# Mutating an antibody against a Knr4/Smi1-like protein

The target is a bacterial Knr4/Smi1-like domain-containing protein, possibly just one domain of it: MSRERIDRELLLLREGNQAAEFFSEARPTVLYRAVPTDGARRGLPVVTDVIVPVPDGYPASLIDLAGLPVGSPFLVLVKGGGNNQGIVTVDGRQWQLASYHPHNGGGGPPWDQLHHGFHTYFDHILAWLHRLN

The starting antibody Fv, numbered sequentially along its heavy (H:) and light (L:) chains, is: VH: DVQLQESGPSLVKPSQTLSLTCSVTGDPFRANYWSWIRKFPGNRLEYMGYVLSKGKAEYNPSLKSRISITRDTSKNQYYLDLNSVTTEDTATYYCANIRLEYWGQGTLVTVSA VL: DIVLTQSPATLSVTPGNSVSLSCRASQSVNQQLHWYQQKSHESPRLLIKYATILESGIPSRFSGSGSGTDFTLSINSVETEDFGMYFCQQSMSWPFTFGGGTKLEIK

Predicted complex (target, then binder):
Amino acid sequence: MSRERIDRELLLLREGNQAAEFFSEARPTVLYRAVPTDGARRGLPVVTDVIVPVPDGYPASLIDLAGLPVGSPFLVLVKGGGNNQGIVTVDGRQWQLASYHPHNGGGGPPWDQLHHGFHTYFDHILAWLHRLN
Amino acid sequence: DVQLQESGPSLVKPSQTLSLTCSVTGDPFRANYWSWIRKFPGNRLEYMGYVLSKGKAEYNPSLKSRISITRDTSKNQYYLDLNSVTTEDTATYYCANIRLEYWGQGTLVTVSA
Amino acid sequence: DIVLTQSPATLSVTPGNSVSLSCRASQSVNQQLHWYQQKSHESPRLLIKYATILESGIPSRFSGSGSGTDFTLSINSVETEDFGMYFCQQSMSWPFTFGGGTKLEIK
């Protein structure tokens, strides 16, 4: 896991006005804070926090999965039994990890360790939340 | 840490536009997206609205088309314009982030003839 | 709009005793209920987020419980610095709303 890469990528998110934080837990994790959802038009929360685990060997290893707070109304919208990737404790909260695999057979671009990172994965998280219906 | 500071007039006449500025400094990794809240006499709080990236904003329906929240990201400044004010708009105005984790000091705005 | 009803309106307590403050929502807000403290001439301060999670830097004598419509803020062994106003706030449904507040005062 390259902490230098993560720190640089979080700085890029800051430049784009998106708060994100790294937690050095037993399972290293990036937390995207207050991710916009368009929820006002759908009777859903207008923002949600999202976690993404940092893979062992990052950035050689791809970023995968997404986690939502336990009890999130967005979890009900995750289809196909995708709410089966375990529960994680980060930032004093419990999170349900969901199957979301944009770089691992899920229809997104192949992992590019030189150009992809938590700053580019944020765009995948936005698209994911928007598509949950 | 994140710090917010409101600025603007403390006295506005009825029918005028109340205009306030929020200046944001500190650690952007902790907070994004900004909002305005007001506290009326009698301790009633109202969440007025927020502004997201690219200037998309959402407003409390109670304020209808009187409110505008805008931003200048190059200056880290966020603005409130409240049109056609009446004495009922007298309140302490706060800026904060969207989830109200960080608050400015508040500025009392009195609407009076 | 979701109405949050706080009770009691005023709570008088001797320092060292424990108190509980109530917030009731007109419809379910799941765990999207947050508690704030506001002392005279100060800005509100976040105490508890998502019903039960203590904000960093807040003393452990504060705790929150509840989900859905019924929520409680508890203060174990009240200190003199704790006197002031307490507000609950919901973030489940737009527009976000606040309770009317509970004043905690010295007995």

All structures and binding effects here come from computed models of the complex, not from measurements.

## 1. H:Y33E + H:I98L

In the starting design, our first reference, H:Tyr33 hydrogen-bonds to target Gln18 and rests against Pro36, while H:Ile98 grazes target Val47. What happens with glutamate and leucine in their places?

The pair is predicted to be severely damaging. No reliable binding pose emerges. Putting a charge where a ring met proline may be costly, but neither mutation is tested alone.

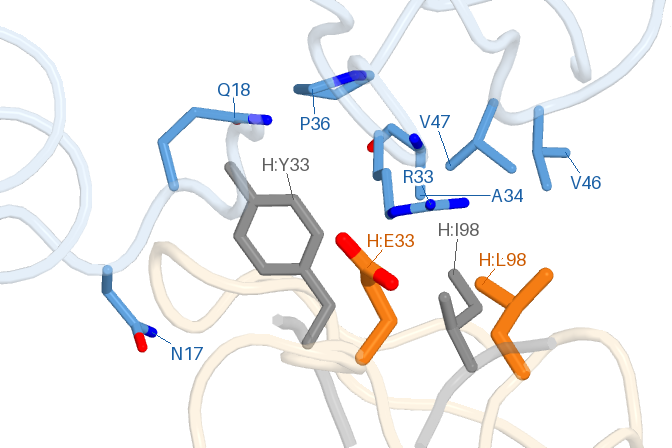
H:Y33E + H:I98L, with old side chains in gray, new ones in orange, and target residues including Gln18, Pro36 and Val47 in blue. These views use one predicted model apiece and draw its polar contacts as dashes; the text counts only contacts that most of the models share.

## 2. H:F29Y + H:Y33F

H:Phe29 lies against target Leu10 and Arg14, and H:Tyr33 meets target Gln18 and Pro36. Can the first ring gain a hydroxyl while the second loses one?

This variant is predicted to bind far more weakly, and its placement is uncertain. The added hydroxyl may fit poorly beside leucine, or the removed one may be needed for hydrogen bonding.

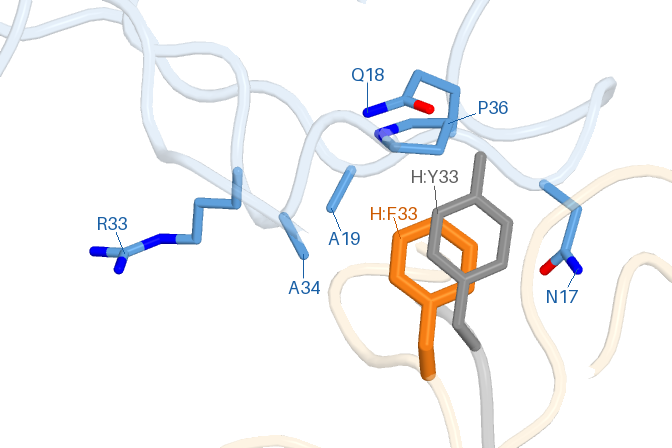
H:Y33F beside target Gln18, Ala34 and Pro36.

## 3. H:N32L + H:K56L

H:Asn32 touches target Ala19. H:Lys56 forms a salt bridge with target Asp38 but also sits near the like-charged Arg41. How does leucine fare at both positions?

The result is a large predicted loss, with no dependable pose to inspect. Leucine's side chain forms neither hydrogen bonds nor salt bridges, so lost polar interactions are a plausible cause.

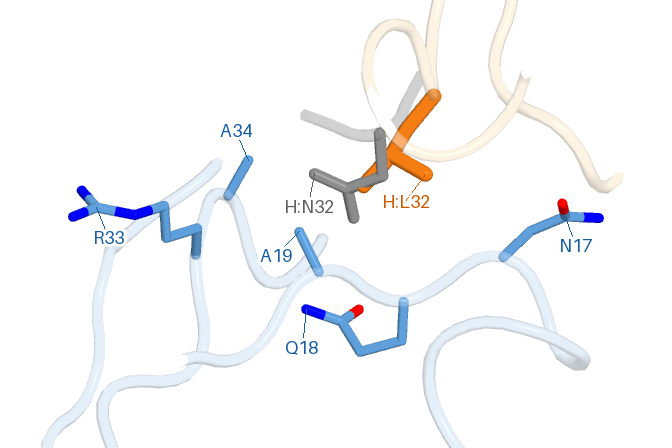
H:N32L with target Asn17, Gln18 and Ala19.

## 4. H:F29Y + H:R30G

Next to H:Phe29, which contacts target Leu10 and Arg14, H:Arg30 makes a salt bridge with target Glu21 close to Arg33. What do tyrosine and glycine do here?

Together they are predicted to impair binding greatly. The model cannot place the antibody with confidence. Glycine removes the charge and may loosen CDR-H1, although H:F29Y, shared with variant 2, could also be responsible.

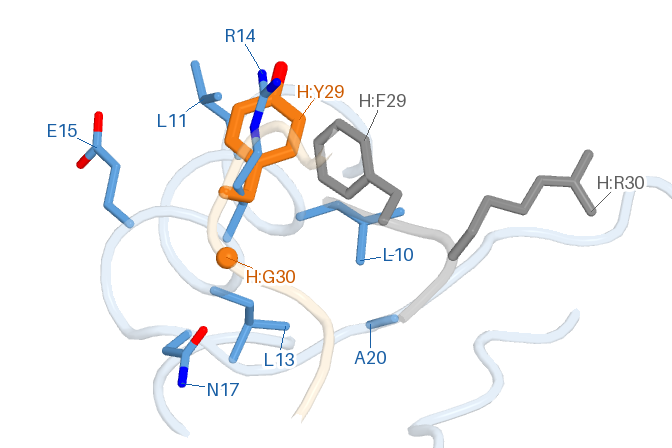
H:F29Y + H:R30G laid onto the reference pose, near target Leu10, Leu11 and Arg14.

## 5. H:R30Y + H:S53N

H:Arg30 pairs with target Glu21, and H:Ser53 only brushes target Asn17. What follows when they become tyrosine and asparagine?

The modelled interaction gets weaker. H:Tyr30 hydrogen-bonds to target Glu21 and lies against it and Arg33, while H:Asn53 meets target Asn17. Elsewhere, L:Asn30 bonds to the backbone of target Gly71, and L:Trp94 reaches target Val46. These additions may not repay the lost salt bridge.

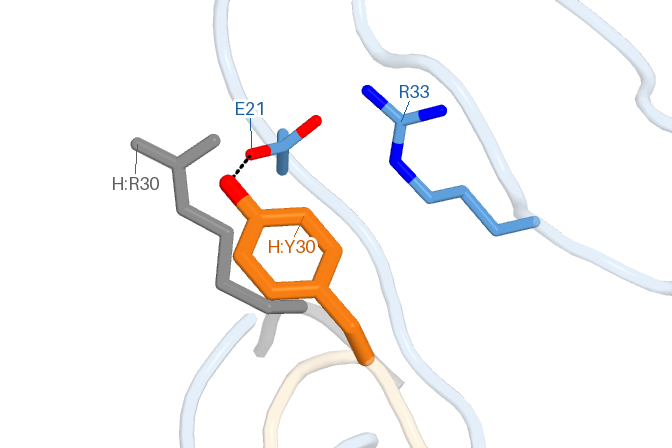
H:R30Y next to target Glu21 and Arg33.

## 6. L:I53V

In CDR-L2, L:Ile53 leans on target Arg93. Does shortening it by one carbon matter?

The mutation is predicted to be tolerated, and the starting design remains the reference. Valine makes no consistent contact with the target, which suggests that the isoleucine contact contributes little.

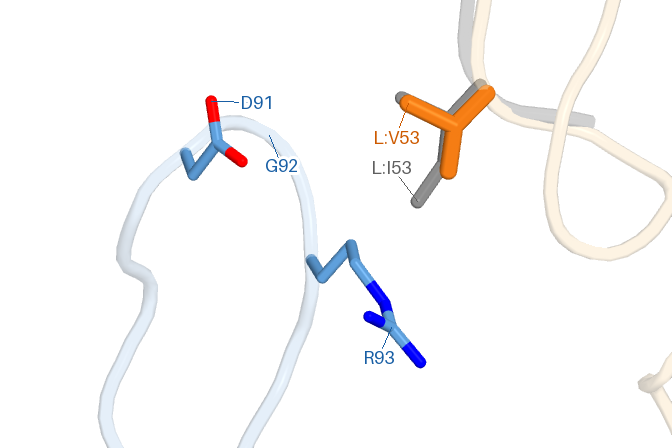
L:I53V near target Asp91, Gly92 and Arg93.

## 7. H:R30K + L:N30T

H:Arg30 bridges to target Glu21 near Arg33, while L:Asn30 skims target Gly71 and Pro73. What comes of lysine and threonine, respectively?

A large gain is predicted, and this variant becomes the reference. H:Lys30 keeps both the salt bridge and the like-charged neighbour, and L:Thr30 only just reaches target Pro73. New packing appears between H:Ile98 and target Val47, and between L:Gln32 and target Pro45. The antibody may sit more snugly overall, but the mutated residues' own contacts do not explain the gain.

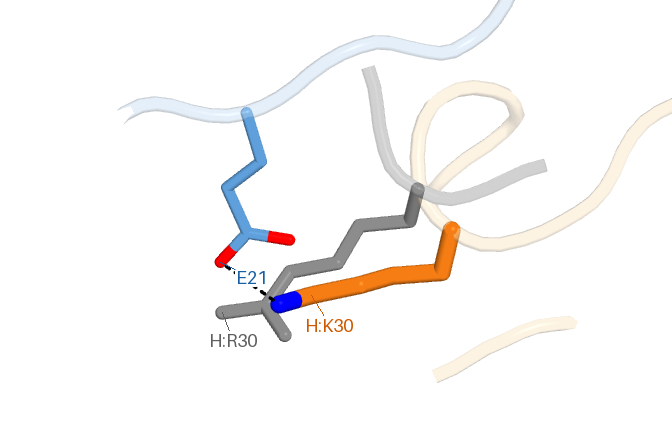
H:R30K with target Glu21.

## 8. L:Q31D + L:F96Y

L:Gln31 lightly touches target Val70 and Gly71, and L:Phe96 sits against target Val46. How do aspartate and tyrosine compare?

The variant is predicted to bind more tightly, so both mutations join the reference. L:Tyr96 keeps the contact with target Val46 and adds a hydrogen bond to its backbone, while L:Asp31 settles against target Gly71. H:Phe29 gains target Leu11 and L:Trp94 gains target Val46, though some CDR-H1 packing is lost. The backbone bond is an attractive explanation, but either mutation could contribute.

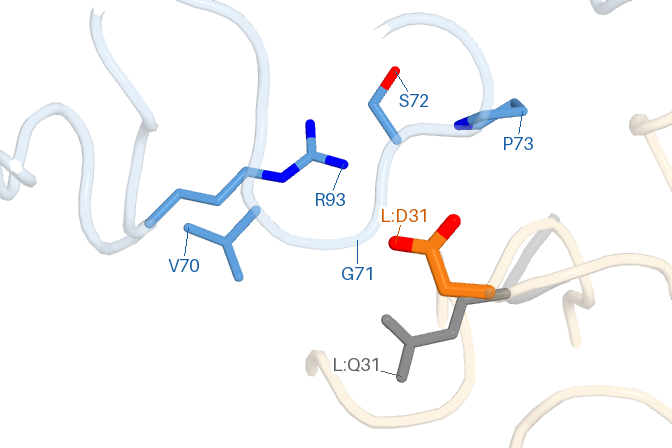
L:Q31D beside target Val70, Gly71 and Pro73.

## 9. L:Y50K

L:Tyr50 lies against target Arg93. Can lysine take its place?

Lysine is predicted to be highly damaging, and no trustworthy pose results. Aromatic rings pack well against arginine, whereas lysine probably gives up that surface and brings two positive charges together.

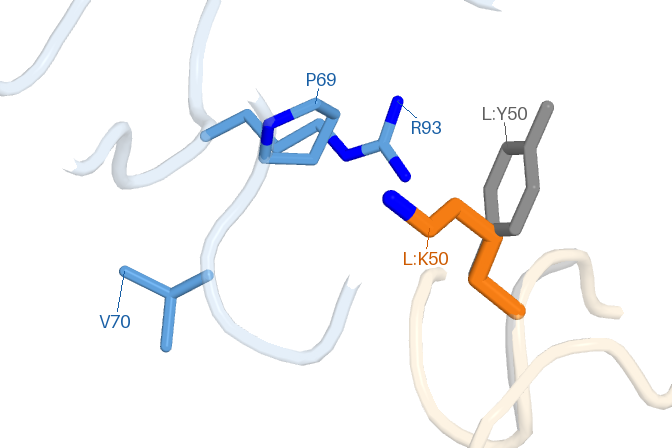
L:Y50K laid onto the reference pose, with target Pro69, Val70 and Arg93.

## 10. H:E58Q

H:Glu58 touches target Ala40 and sits near the similarly negative Asp38. What does removing its charge do?

Predicted binding is essentially unchanged, and the reference stays. H:Gln58 still touches target Ala40, and CDR-H1 gains some packing, but H:Lys56 loses its salt bridge to target Asp38. That loss may offset any relief from repulsion.

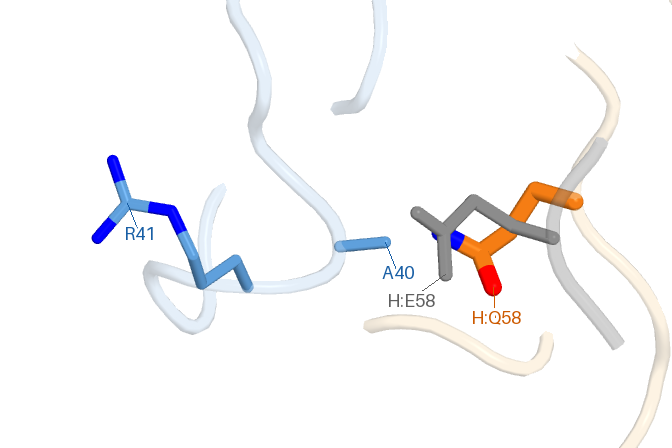
H:E58Q alongside target Ala40 and Arg41.

## 11. H:A31R + H:Y50W

H:Ala31 nestles against target Asn17, Gln18 and Ala19, while H:Tyr50 contacts target Val46. What if both side chains grow, to arginine and tryptophan?

The modelled interaction gets much weaker, leaving the pose unresolved. Crowding at either site is plausible, particularly where a long arginine replaces a closely surrounded methyl group.

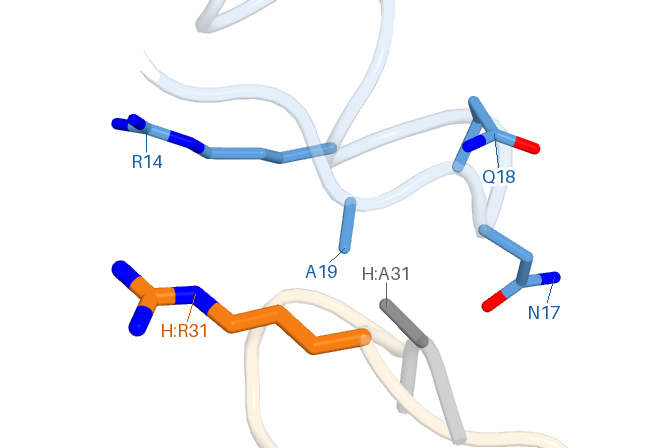
H:A31R among target Arg14, Asn17, Gln18 and Ala19.

## 12. H:Y50S

What if H:Tyr50, which rests on target Val46, shrinks to serine instead?

Serine is predicted to be tolerated, though it is not carried forward. It has no lasting target contact, and some packing by CDR-H2 and CDR-H3 disappears. In possible compensation, H:Glu58 reaches target Val46, and L:Ser93 and L:Trp94 hydrogen-bond to the backbone of target Gly43.

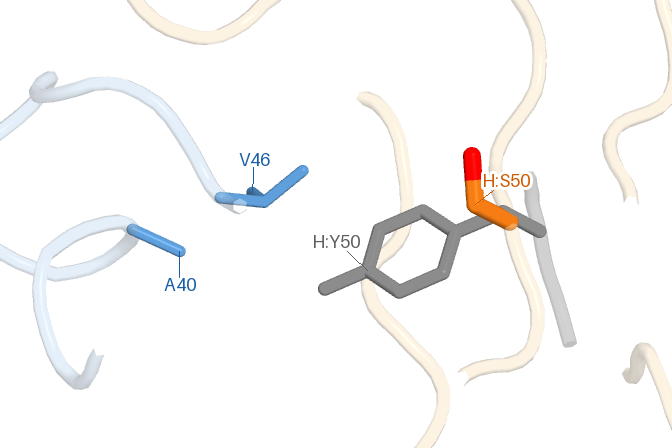
H:Y50S near target Ala40 and Val46.

## 13. H:Y33S + L:Y50H

In the current reference, H:Tyr33 contacts target Pro36 and Val47, and L:Tyr50 contacts target Arg93. How do serine and histidine serve in these spots?

The combination is predicted to impair binding. L:His50 stays against target Arg93 and adds a hydrogen bond to it, but H:Ser33 merely grazes target Ala34. Lost ring packing at H:33 seems the likelier cause, although the mutations are not separated.

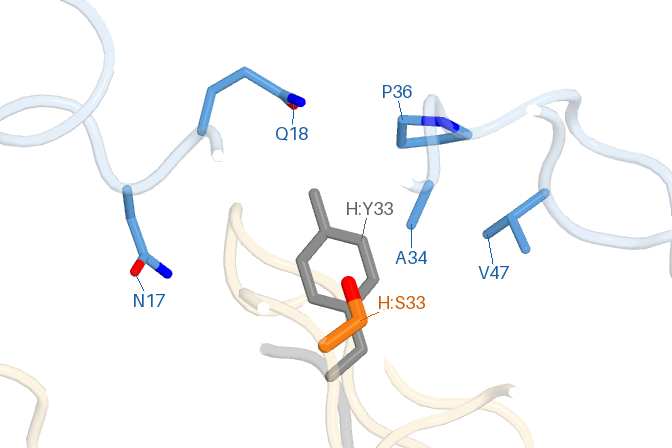
H:Y33S with target Ala34, Pro36 and Val47.

## 14. H:R99Q

In CDR-H3, H:Arg99 lies against target Ala34 and Val47 and forms a salt bridge with Asp49, close to the target's own Arg33. What is the effect of neutral glutamine?

This mutation is predicted to be advantageous and enters the reference. H:Gln99 keeps the packing and hydrogen-bonds to target Asp49, while CDR-H1 gains contacts with target Leu10, Arg14 and Gln18. Glutamine probably satisfies the aspartate without repelling the nearby arginine, so a salt bridge should be judged along with its neighbours.

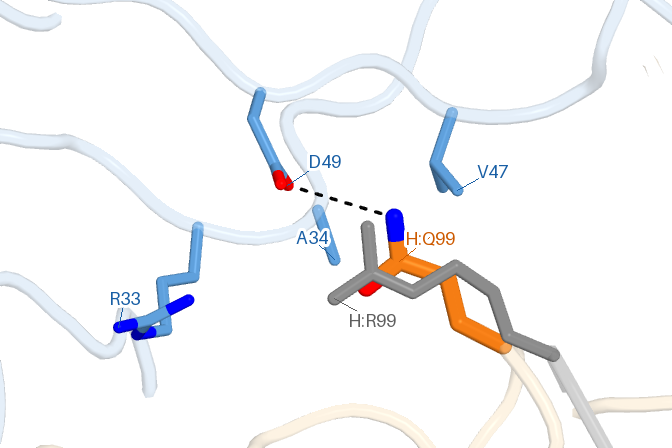
H:R99Q among target Arg33, Ala34, Val47 and Asp49.

## 15. H:I98L + L:Y50F

H:Ile98 now meets target Val46 and Val47, and L:Tyr50 still meets target Arg93. Do their close relatives, leucine and phenylalanine, make a difference?

They bring a predicted loss. Both keep the same partners, so the contacts do not explain it. Side-chain branching or the missing hydroxyl may matter.

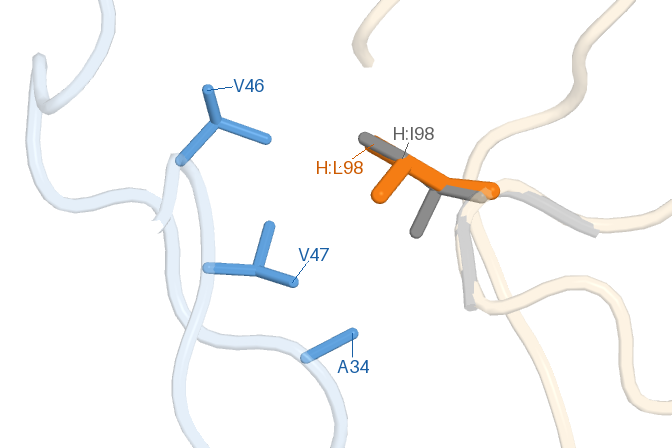
H:I98L beside target Ala34, Val46 and Val47.

## 16. H:K30L + L:Y96F

H:Lys30 now rests against target Glu21, while L:Tyr96 touches target Val46 and bonds to its backbone. What happens with leucine at the first site and phenylalanine restored at the second?

This variant is predicted to bind more weakly, and the reference stands. H:Leu30 makes only glancing contact with target Ala19, Glu21 and Arg33. L:Phe96 keeps its packing without the hydrogen bond, while H:Phe29 loses target Leu10 and L:Trp94 loses target Val46. As in variant 8, the hydroxyl appears useful, but losing lysine could also explain the result.

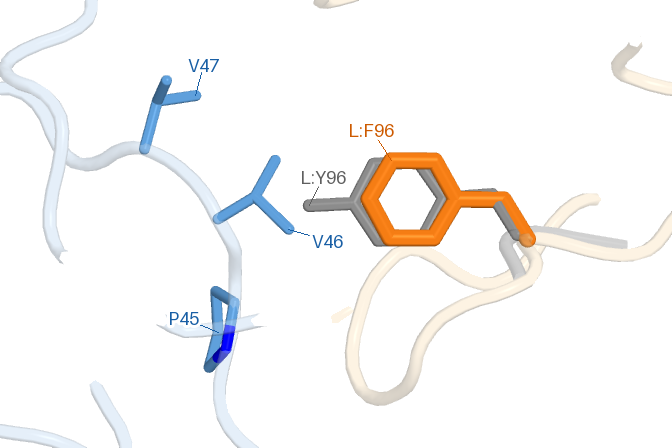
L:Y96F with target Pro45, Val46 and Val47.

## The final design and what the predictions favor

The best design is variant 14, which carries H:R30K + H:R99Q + L:N30T + L:Q31D + L:F96Y. Its interface is modelled with confidence, and it is predicted to bind far more tightly than the start.

Its sequence is: VH: DVQLQESGPSLVKPSQTLSLTCSVTGDPFKANYWSWIRKFPGNRLEYMGYVLSKGKAEYNPSLKSRISITRDTSKNQYYLDLNSVTTEDTATYYCANIQLEYWGQGTLVTVSA VL: DIVLTQSPATLSVTPGNSVSLSCRASQSVTDQLHWYQQKSHESPRLLIKYATILESGIPSRFSGSGSGTDFTLSINSVETEDFGMYFCQQSMSWPYTFGGGTKLEIK

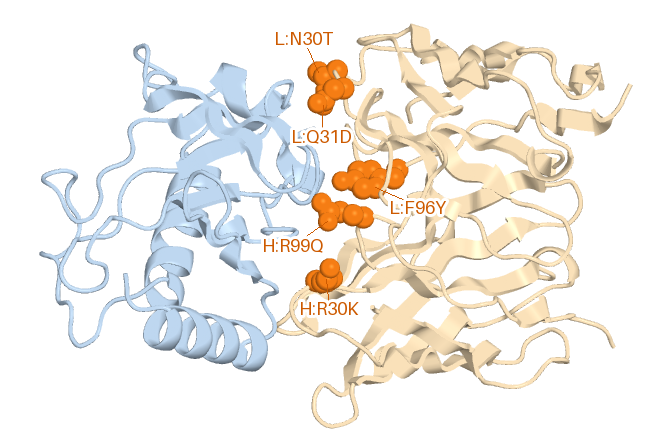
The whole final complex, with the target pale blue, the binder pale orange and side chains that differ from the start as orange spheres.

The predictions favor hydrophobic packing around target Val46 and Val47, supplied by H:Ile98, L:Trp94 and L:Tyr96, the last also bonding to the backbone. Nearby, they favor neutral, polar H:Gln99 facing target Asp49, the only predicted gain traced to a single mutation.

They also favor keeping aromatic rings: H:Phe29 on target Leu10, Leu11 and Arg14, H:Tyr33 on target Gln18 and Pro36, and L:Tyr50 on target Arg93. Paired mutations point to lysine at H:30 beside target Glu21, a small residue at H:31, and short polar side chains at L:30 and L:31 near target Pro73 and Gly71. They likewise support retaining H:Asn32 and the salt bridge from H:Lys56 to target Asp38.

The models leave room for serine at H:50, glutamine at H:58 and valine at L:53. The clearest thing to avoid is lysine at L:50, facing the target's arginine. With less certainty, because these mutations come in pairs, the predictions also disfavor replacing H:Tyr33, adding a hydroxyl to H:Phe29, removing the charge at H:30 and exchanging H:Ile98 for leucine.